Antibody Fv variants against ribosomal protein uL29

Target, large ribosomal subunit protein uL29 from Cyanobacterium: MAYRSIAEARNLSDEELTAEITSAKQKLFQLRLAQTTGRLEKPHEFKHTRRWVAQLLTIQTERQKGIVRKTTSNIGA

Starting Fv (each chain numbered sequentially; H: marks heavy, L: light, and target residues have no prefix): VH: EVQLVESGGGLVQPGGSLRLSCAASGFDFSRAFIHWVRKAPGKGLEWVARIYTRHNIKRYADSVKGRFTISADTSKNTAYLQMNSLRAEDTAVYYCSRDDLEIANALAYWGQGTLVTVSS VL: DIQMTQSPSSLSASVGDRVTITCRASQDIDDHLAWYQEKPGKAPKLLIYSADELHSGVPSRFSGSRSGTDFTLTISSLQPEDFATYYCQQNDGGGVTFGQGTKVEIK

Here is the predicted structure of the unmutated complex.
């Protein structure tokens, strides 16, 4: 199972981003519960979901601060 | 291999209805961005609608709001465009298109299109 | 509602010429701009995404650039297979808009 790309997160509208953050956090909660009760069958799913939540929150923060996605001329720094 | 195959196009009278289908394969349809884009004869590309299948969130061009409905059936890996109250200006080749998971804000994959003709 | 103003509407050029096509967005769209090539009877093909990123399999003679809300597609040395109509496209998360298109004709 490959990690989800931050590019996929950047395709989300503000409405879609809010919905995906809620859904991903709910999934992460269920995975934490499964881990705590010894019922986690796919440990890598927990790691992948944490990373996805982090990527989504990064995009949310960028949009709240008005951070403009870089242009090629600004990448070289 | 990503594939998008449109179907359901045809000849219809003004005021009529058609449903287009976009059969998808080669990617996870349960978390996909699916678009419909059309090209009318002698005109440029026009975006029509988008669905984010994960949350069933839909967006439409102003020209089709209230007349067209985009939807998806993840159990069939198929997106749909229900077109009602069709007008002559809806005559076009309709493409199904999808963003790449590695590419932001661009339509990387396209079907071959299905022709809709609205004529008396 | 974001408008994309593409120019010119058409141009004629010879093989080997440098060709430049521009799009102006009506408001700030960051680098959320893509360029497409369309040939008669075929689906559009993605050339450039994120204003200046070359899509896989696209020849290096194609390039994109951005200055504020002005975006440019450049073909550094026009080839016979490059006659086509070119479109810019923005995606603001709420909807997608294409420019009007530029038809490139080979002399």
């Amino acid at each position: 199972m490959a990690y989800r790309s931050i590019a996929e997160a950047r395709n989300l509208s503000d409405e879609e981003l809010t919905a995906e953050i809620t859904s991903a956090k709910q999934k992460l909660f269920q995975l934490r519960l499964a881990q705590t009760t010894g019922r986690l069958e796919k440990p890598h799913e927990f790691k992948h979901t944490r990373r996805w939540v982090a990527q989504l929150l990064t995009i949310q923060t960028e949009r709240q601060k008005g951070i403009v996605r870089k242009t090629t001329s600004n990448i070289g720094a | 291999e990503v594939q998008l195959v449109e179907s359901g196009g045809g000849l219809v009278q003004p005021g009529g209805s058609l449903r287009l289908s976009c059969a998808a394969s080669g990617f996870d349809f349960s978390r996909a961005f699916i678009h419909w884009v059309r090209k009318a004869p002698g005109k440029g590309l026009e975006w029509v609608a988008r669905i984010y299948t994960r949350h069933n969130i839909k967006r439409y061009a102003d020209s089709v709001k209230g007349r067209f409905t985009i939807s998806a059936d993840t159990s069939k890996n198929t997106a749909y465009l229900q077109m009602n109250s069709l007008r002559a200006e809806d005559t076009a080749v309709y493409y199904c298109s999808r963003d790449d998971l590695e590419i932001a804000n661009a339509l990387a994959y396209w079907g071959q299109g299905t022709l809709v003709t609205v004529s008396s | 509602d974001i408008q994309m103003t593409q120019s010119p509407s058409s141009l004629s050029a010879s093989v080997g010429d440098r060709v430049t096509i521009t799009c102006r967005a009506s408001q700030d769209i960051d680098d959320h701009l893509a360029w497409y090539q369309e040939k008669p009877g075929k689906a559009p093909k993605l050339l450039i995404y994120s204003a200046d990123e070359l899509h896989s399999g696209v020849p290096s003679r194609f390039s994109g650039s951005r200055s504020g809300t002005d975006f440019t597609l450049t073909i550094s040395s026009l080839q016979p297979e490059d006659f086509a109509t070119y479109y810019c496209q923005q995606n603001d998360g709420g909807g997608v808009t294409f420019g009007q298109g530029t038809k490139v004709e080979i002399k």

Every structure and every effect on binding below comes from computation, with no experiment behind it.

1. Checked H:Arg31→Asn in silico; it looks like a wash. In CDR-H1, the arginine forms a salt bridge with Glu8 but lies against the like-charged Arg4. Asparagine keeps only a hydrogen bond to Glu8, so the lost attraction and the relieved repulsion may cancel. The starting design remains the parent sequence.

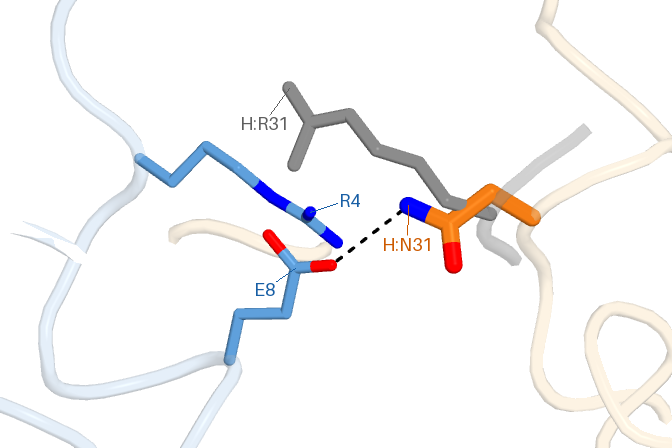
H:Arg31→Asn beside Arg4 and Glu8, with the old side chain in gray, the new one in orange and target residues in blue. Dashes in these pictures mark polar contacts in a single prediction; some don't hold up in repeat predictions, and the text doesn't count them.

2. For the H:Arg31→His variant, predicted binding deteriorates. The model cannot place this variant reliably, so its contacts are unknown. A mostly neutral ring may serve Glu8 less well than either arginine or asparagine. The mutation is dropped.

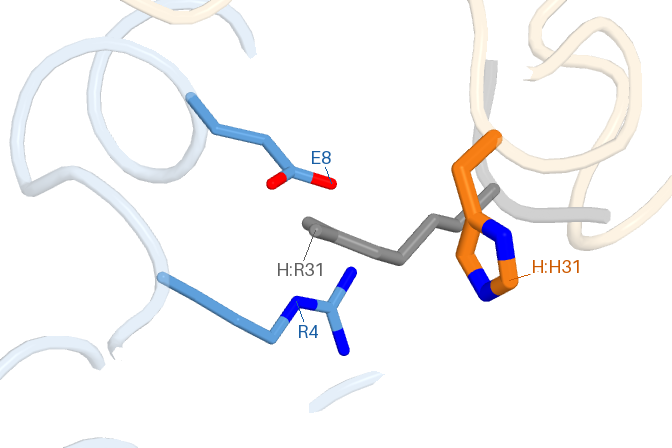
H:Arg31→His with target residues Arg4 and Glu8.

3. The computed outcome for H:Arg31→Trp with H:Arg59→Lys, compared with the parent sequence, is a loss. The two arginines form salt bridges with Glu8 and Glu15, respectively. No dependable pose shows what their replacements do, and neither mutation can be blamed alone. Both arginines stay.

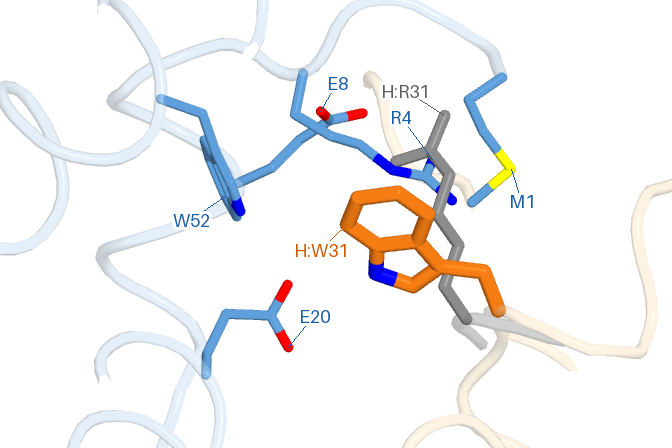
H:Arg31→Trp with target residues Met1, Arg4, Glu8, Glu20 and Trp52.

4. The model suggests that H:His55→Tyr leaves affinity lower than before. This CDR-H2 histidine rests on Ala19 and Glu20 in a target helix and hydrogen-bonds to Glu20. The larger ring may fit poorly there, though the variant's pose is too uncertain to tell. The parent sequence stands.

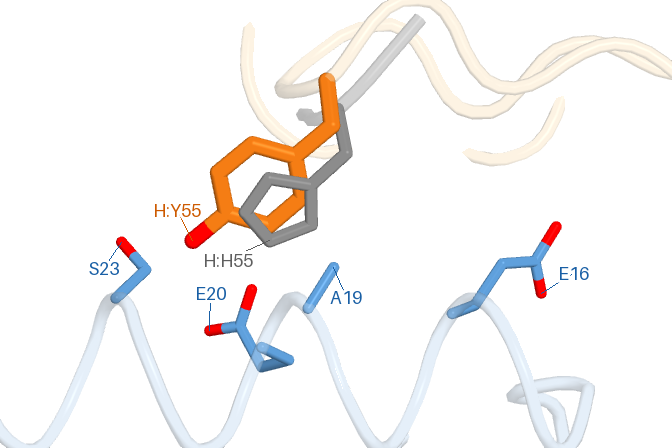
H:His55→Tyr, laid onto the parent's pose, with Glu16, Ala19, Glu20 and Ser23.

5. H:Arg54→Pro: modelled binding improves over the parent sequence. The CDR-H2 arginine has a salt bridge to Glu20 and a hydrogen bond to Ser23, but sits near the positive Arg4. Proline only grazes Glu20. Elsewhere, hydrogen bonds form from H:Tyr52 to Glu20 and from H:Asp99 to Asn11, while L:Asp30 loses its bond to the Arg69 backbone. Less repulsion, the new bonds and perhaps a stiffer loop plausibly outweigh the losses. This variant becomes the parent sequence.

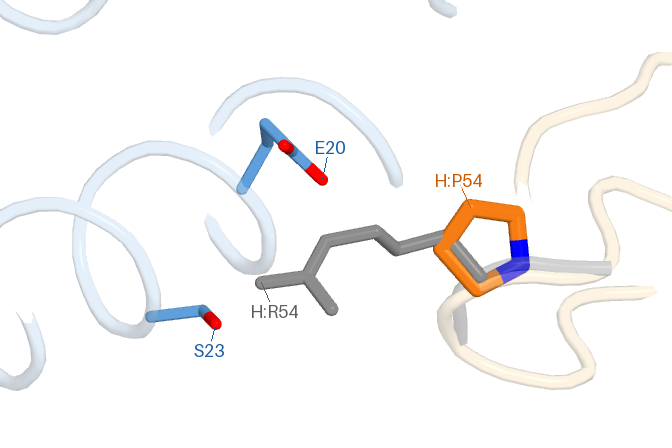
H:Arg54→Pro with target residues Glu20 and Ser23.

6. Versus the parent sequence, H:Ile57→Met is predicted to bind worse. Both CDR-H2 side chains lie against Glu15 and Glu16, so the local contacts do not explain the drop. A backbone-to-backbone hydrogen bond between H:Leu101 and Glu8 disappears, which may contribute. Isoleucine stays.

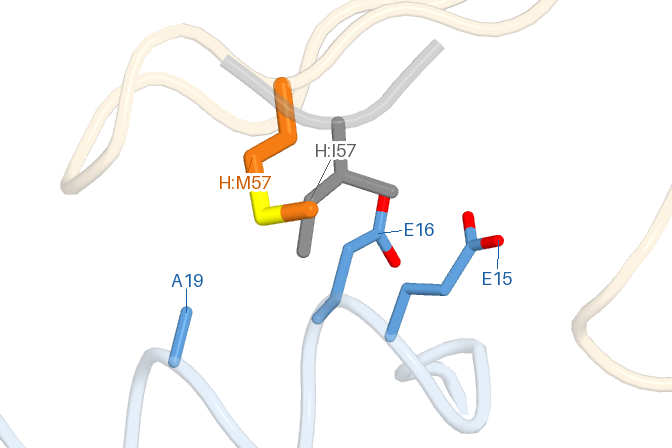
H:Ile57→Met with target residues Glu15, Glu16 and Ala19.

7. Checked H:Phe33→Lys with H:Leu101→Phe in silico; the pair looks like an upgrade. In CDR-H1, lysine trades the ring's contact with Asn11 and Leu12 for a salt bridge to Glu16 and a hydrogen bond to the Asn11 backbone. In CDR-H3, leucine touches only Glu8, whereas phenylalanine covers Ala7, Glu8 and Asn11, and its backbone hydrogen bond goes to Asn11 instead of Glu8. The pose moves: H:Arg50 and H:Asp99 lose their bonds to Asn11, and H:Ala104 leaves Ala7. Charge pairing and broader packing may both help, but their shares cannot be separated. Both mutations are carried forward.

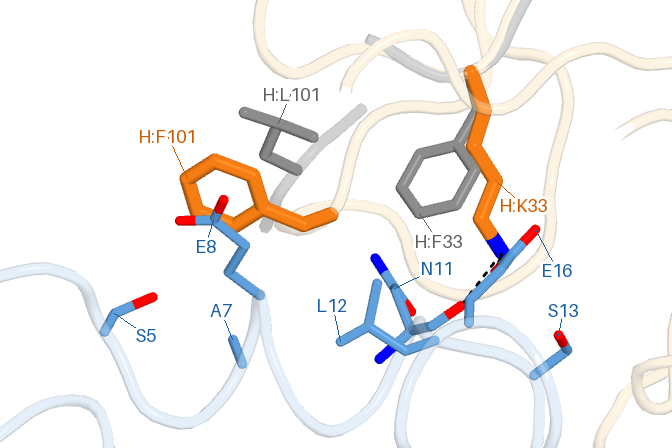
H:Leu101→Phe and H:Phe33→Lys, with the old binder laid onto the new pose, near Ala7, Glu8, Asn11, Leu12 and Glu16.

8. For the H:Tyr52→Glu variant, binding is expected to deteriorate sharply. This CDR-H2 tyrosine spans Leu12, Glu16 and Glu20 and hydrogen-bonds to Glu20. The variant has no trustworthy pose, but it likely suffers from losing the ring and bringing a negative charge toward two glutamates. It is discarded.

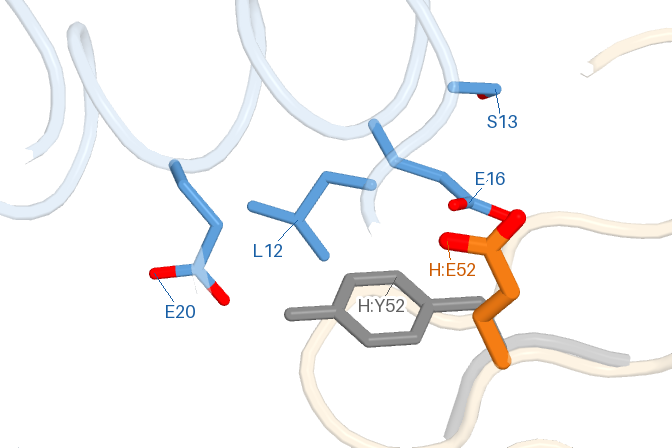
H:Tyr52→Glu, laid onto the parent's pose, with Leu12, Ser13, Glu16 and Glu20.

9. The computed outcome for H:His55→Leu, relative to the parent sequence, is a gain. Leucine gives up the hydrogen bond to Glu20 but extends the packing from Ala19 and Glu20 to Ser23. Asn11 regains hydrogen bonds with H:Asp99 and the H:Asn105 backbone while losing the one with the H:Phe101 backbone. A snug nonpolar fit on this helix face seems worth more than the polar bond. Leucine joins the parent sequence.

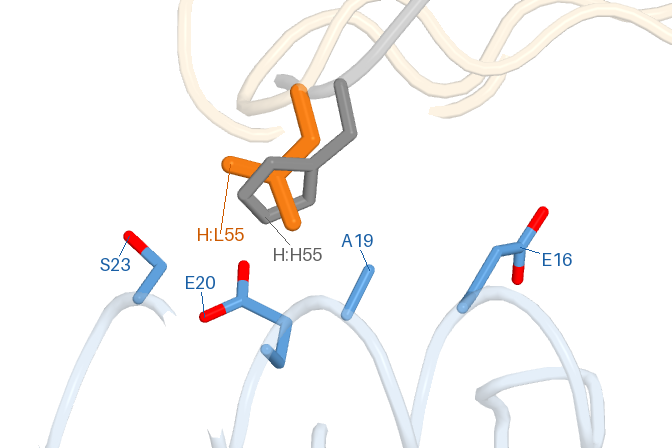
H:His55→Leu with target residues Glu16, Ala19, Glu20 and Ser23.

10. The model suggests that H:Ile57→Trp with L:Asp30→Tyr leaves affinity far lower than before. Tryptophan sits on Glu16 and Ala19 instead of Glu15 and Glu16, and H:Lys33 loses its packing against Glu16. In CDR-L1, tyrosine reaches Lys70, where aspartate has no lasting contact. Crowding around Glu16 is a plausible cause, although neither mutation is tested alone. Both are dropped.

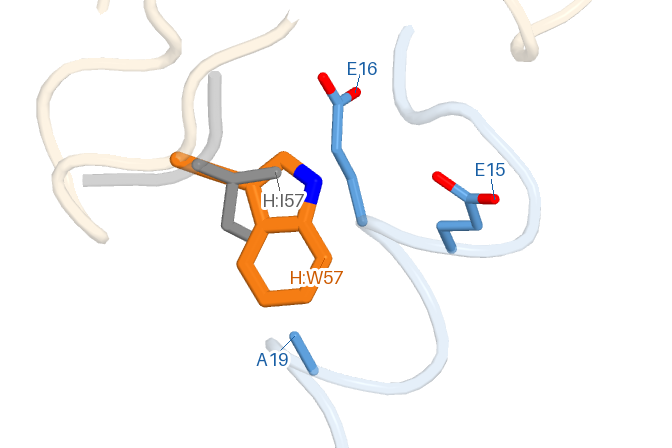
H:Ile57→Trp with target residues Glu15, Glu16 and Ala19.

11. H:Leu55→Ser with H:Arg59→Ser: modelled binding deteriorates greatly versus the parent sequence. H:Ser55 merely brushes the helix that leucine covers, and H:Ser59 forfeits the Glu15 salt bridge. The binder repositions, and H:Asn105 engages Asn11 more closely, but the H:Arg31–Glu8 salt bridge, H:Lys33–Glu16 packing and H:Asp99–Asn11 hydrogen bond all go. Shortening both side chains probably removes too much support along the helix. Neither mutation is kept.

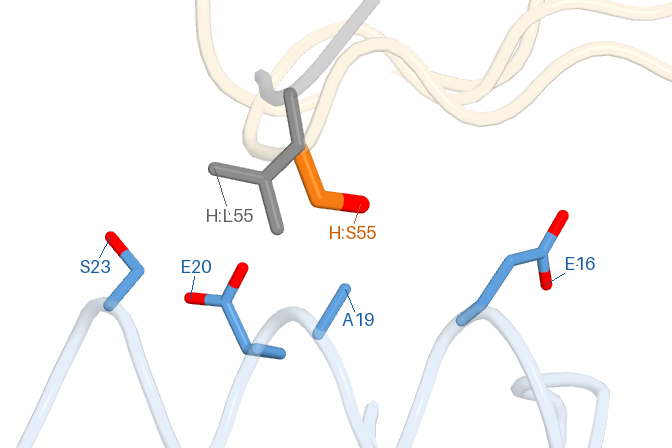
H:Leu55→Ser with target residues Glu16, Ala19, Glu20 and Ser23.

12. Versus the parent sequence, H:Tyr52→Phe with L:Asp30→Ser is predicted to bind worse. Phenylalanine still covers Leu12 and Glu16 but loses both the packing and the hydrogen bond with Glu20. Serine replaces an unengaged aspartate and only skims Val68. The missing hydroxyl is the likelier cause, though it is not isolated here. The parent sequence is unchanged.

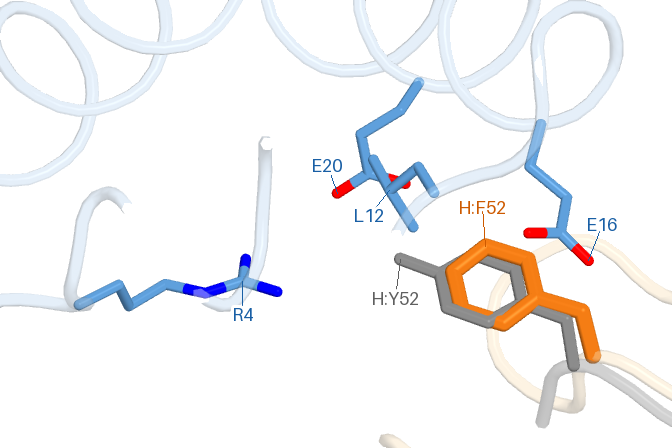
H:Tyr52→Phe with target residues Arg4, Leu12, Glu16 and Glu20.

13. Checked H:Leu55→Tyr in silico; it looks like a downgrade. Tyrosine keeps leucine's contacts with Ala19, Glu20 and Ser23 and adds a hydrogen bond to Glu20. However, the pose changes, H:Tyr52 no longer packs against Glu20, and the bonds around Asn11 rearrange. As in variant 4, the ring may be too large for the site. Leucine stays.

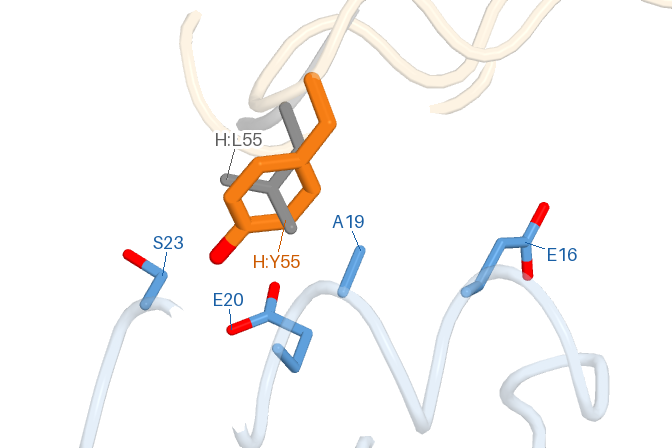
H:Leu55→Tyr with target residues Glu16, Ala19, Glu20 and Ser23.

14. For the L:Glu53→His variant, predicted binding persists about unchanged. Neither residue at this CDR-L2 position holds a stable contact with the target. CDR-H3 exchanges bonds around Asn11, with H:Phe101 gaining one and H:Asp99 losing one, to no apparent net effect. The mutation is not adopted.

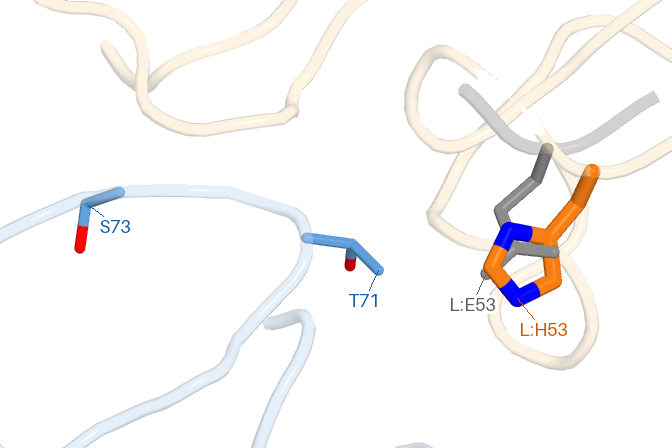
L:Glu53→His with target residues Thr71 and Ser73.

15. The computed outcome for H:Tyr52→Arg, against the parent sequence, is a large loss. A positive charge might seem suited to Glu16 and Glu20, yet the model finds no convincing placement. Since both charges fare badly here, the site probably depends on tyrosine's flat ring lying across Leu12 and the glutamates. Tyrosine is retained.

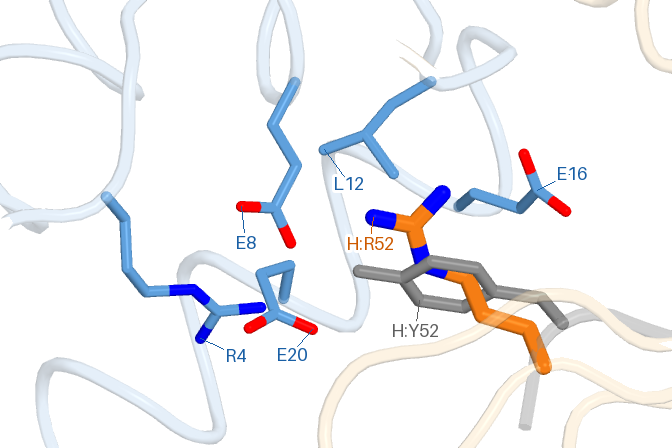
H:Tyr52→Arg with target residues Arg4, Glu8, Leu12, Glu16 and Glu20.

16. The model suggests that L:Gly93→Arg leaves affinity about where it was. The CDR-L3 glycine has only a glancing contact with Ser13. Arginine adds a salt bridge and a backbone-to-backbone hydrogen bond with Asp14, but also presses against the positive Arg63. The binder shifts, the H:Arg59–Glu15 salt bridge breaks and the Asn11 bonds reshuffle, so gains and costs appear to balance. Glycine stays.

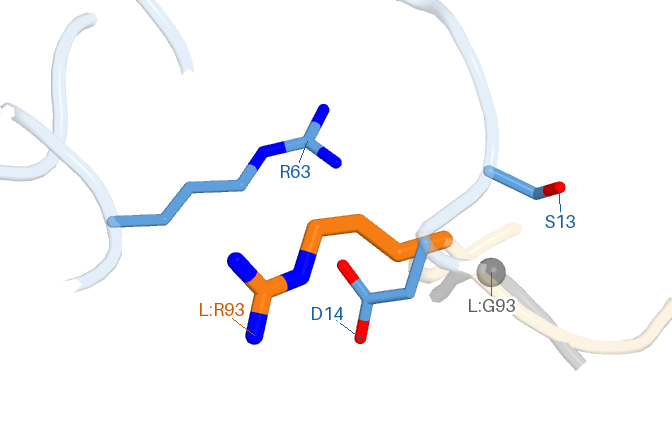
L:Gly93→Arg with target residues Ser13, Asp14 and Arg63.

The best design overall is variant 9, which carries H:Phe33→Lys, H:Arg54→Pro, H:His55→Leu and H:Leu101→Phe. It is predicted to bind far better than the starting Fv, and its interface is modelled with confidence.

Final sequence: VH: EVQLVESGGGLVQPGGSLRLSCAASGFDFSRAKIHWVRKAPGKGLEWVARIYTPLNIKRYADSVKGRFTISADTSKNTAYLQMNSLRAEDTAVYYCSRDDFEIANALAYWGQGTLVTVSS VL: DIQMTQSPSSLSASVGDRVTITCRASQDIDDHLAWYQEKPGKAPKLLIYSADELHSGVPSRFSGSRSGTDFTLTISSLQPEDFATYYCQQNDGGGVTFGQGTKVEIK

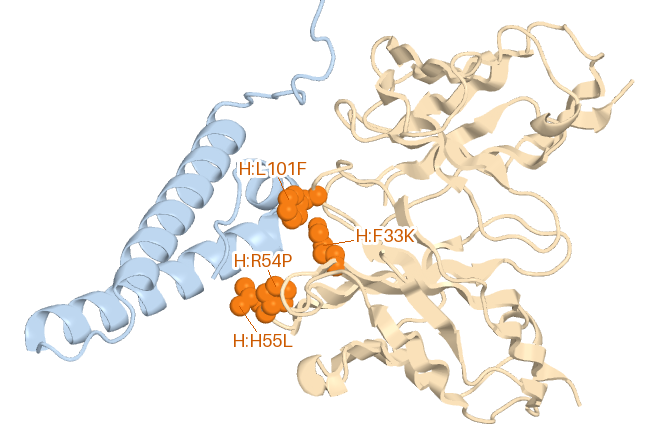
The whole final complex, with the target in pale blue, the binder in pale orange and side chains that differ from the start as orange spheres.

The predictions favor a heavy-chain interface that pairs the target's glutamates with positive side chains: H:Lys33 and H:Arg50 at Glu16, H:Arg59 at Glu15, and H:Arg31 at Glu8, where asparagine does about as well. They favor tyrosine at H:52, with its ring on Leu12 and Glu16 and a hydrogen bond to Glu20. Medium-sized aliphatic residues suit the helix, with leucine at H:55 and isoleucine at H:57, and proline is preferred to arginine at H:54, where arginine lies near Arg4. H:Phe101, favored together with H:Lys33, covers Ala7, Glu8 and Asn11, while H:Asp99 and the H:Asn105 backbone hydrogen-bond to Asn11.

The predictions argue against either charge at H:52, aromatic rings at H:31, tyrosine at H:55, longer or bulkier residues at H:57, and shortening H:55 and H:59 together. None of the variants with light-chain mutations brings a predicted gain, and an added hydrogen bond or salt bridge seems to help little when it displaces existing contacts.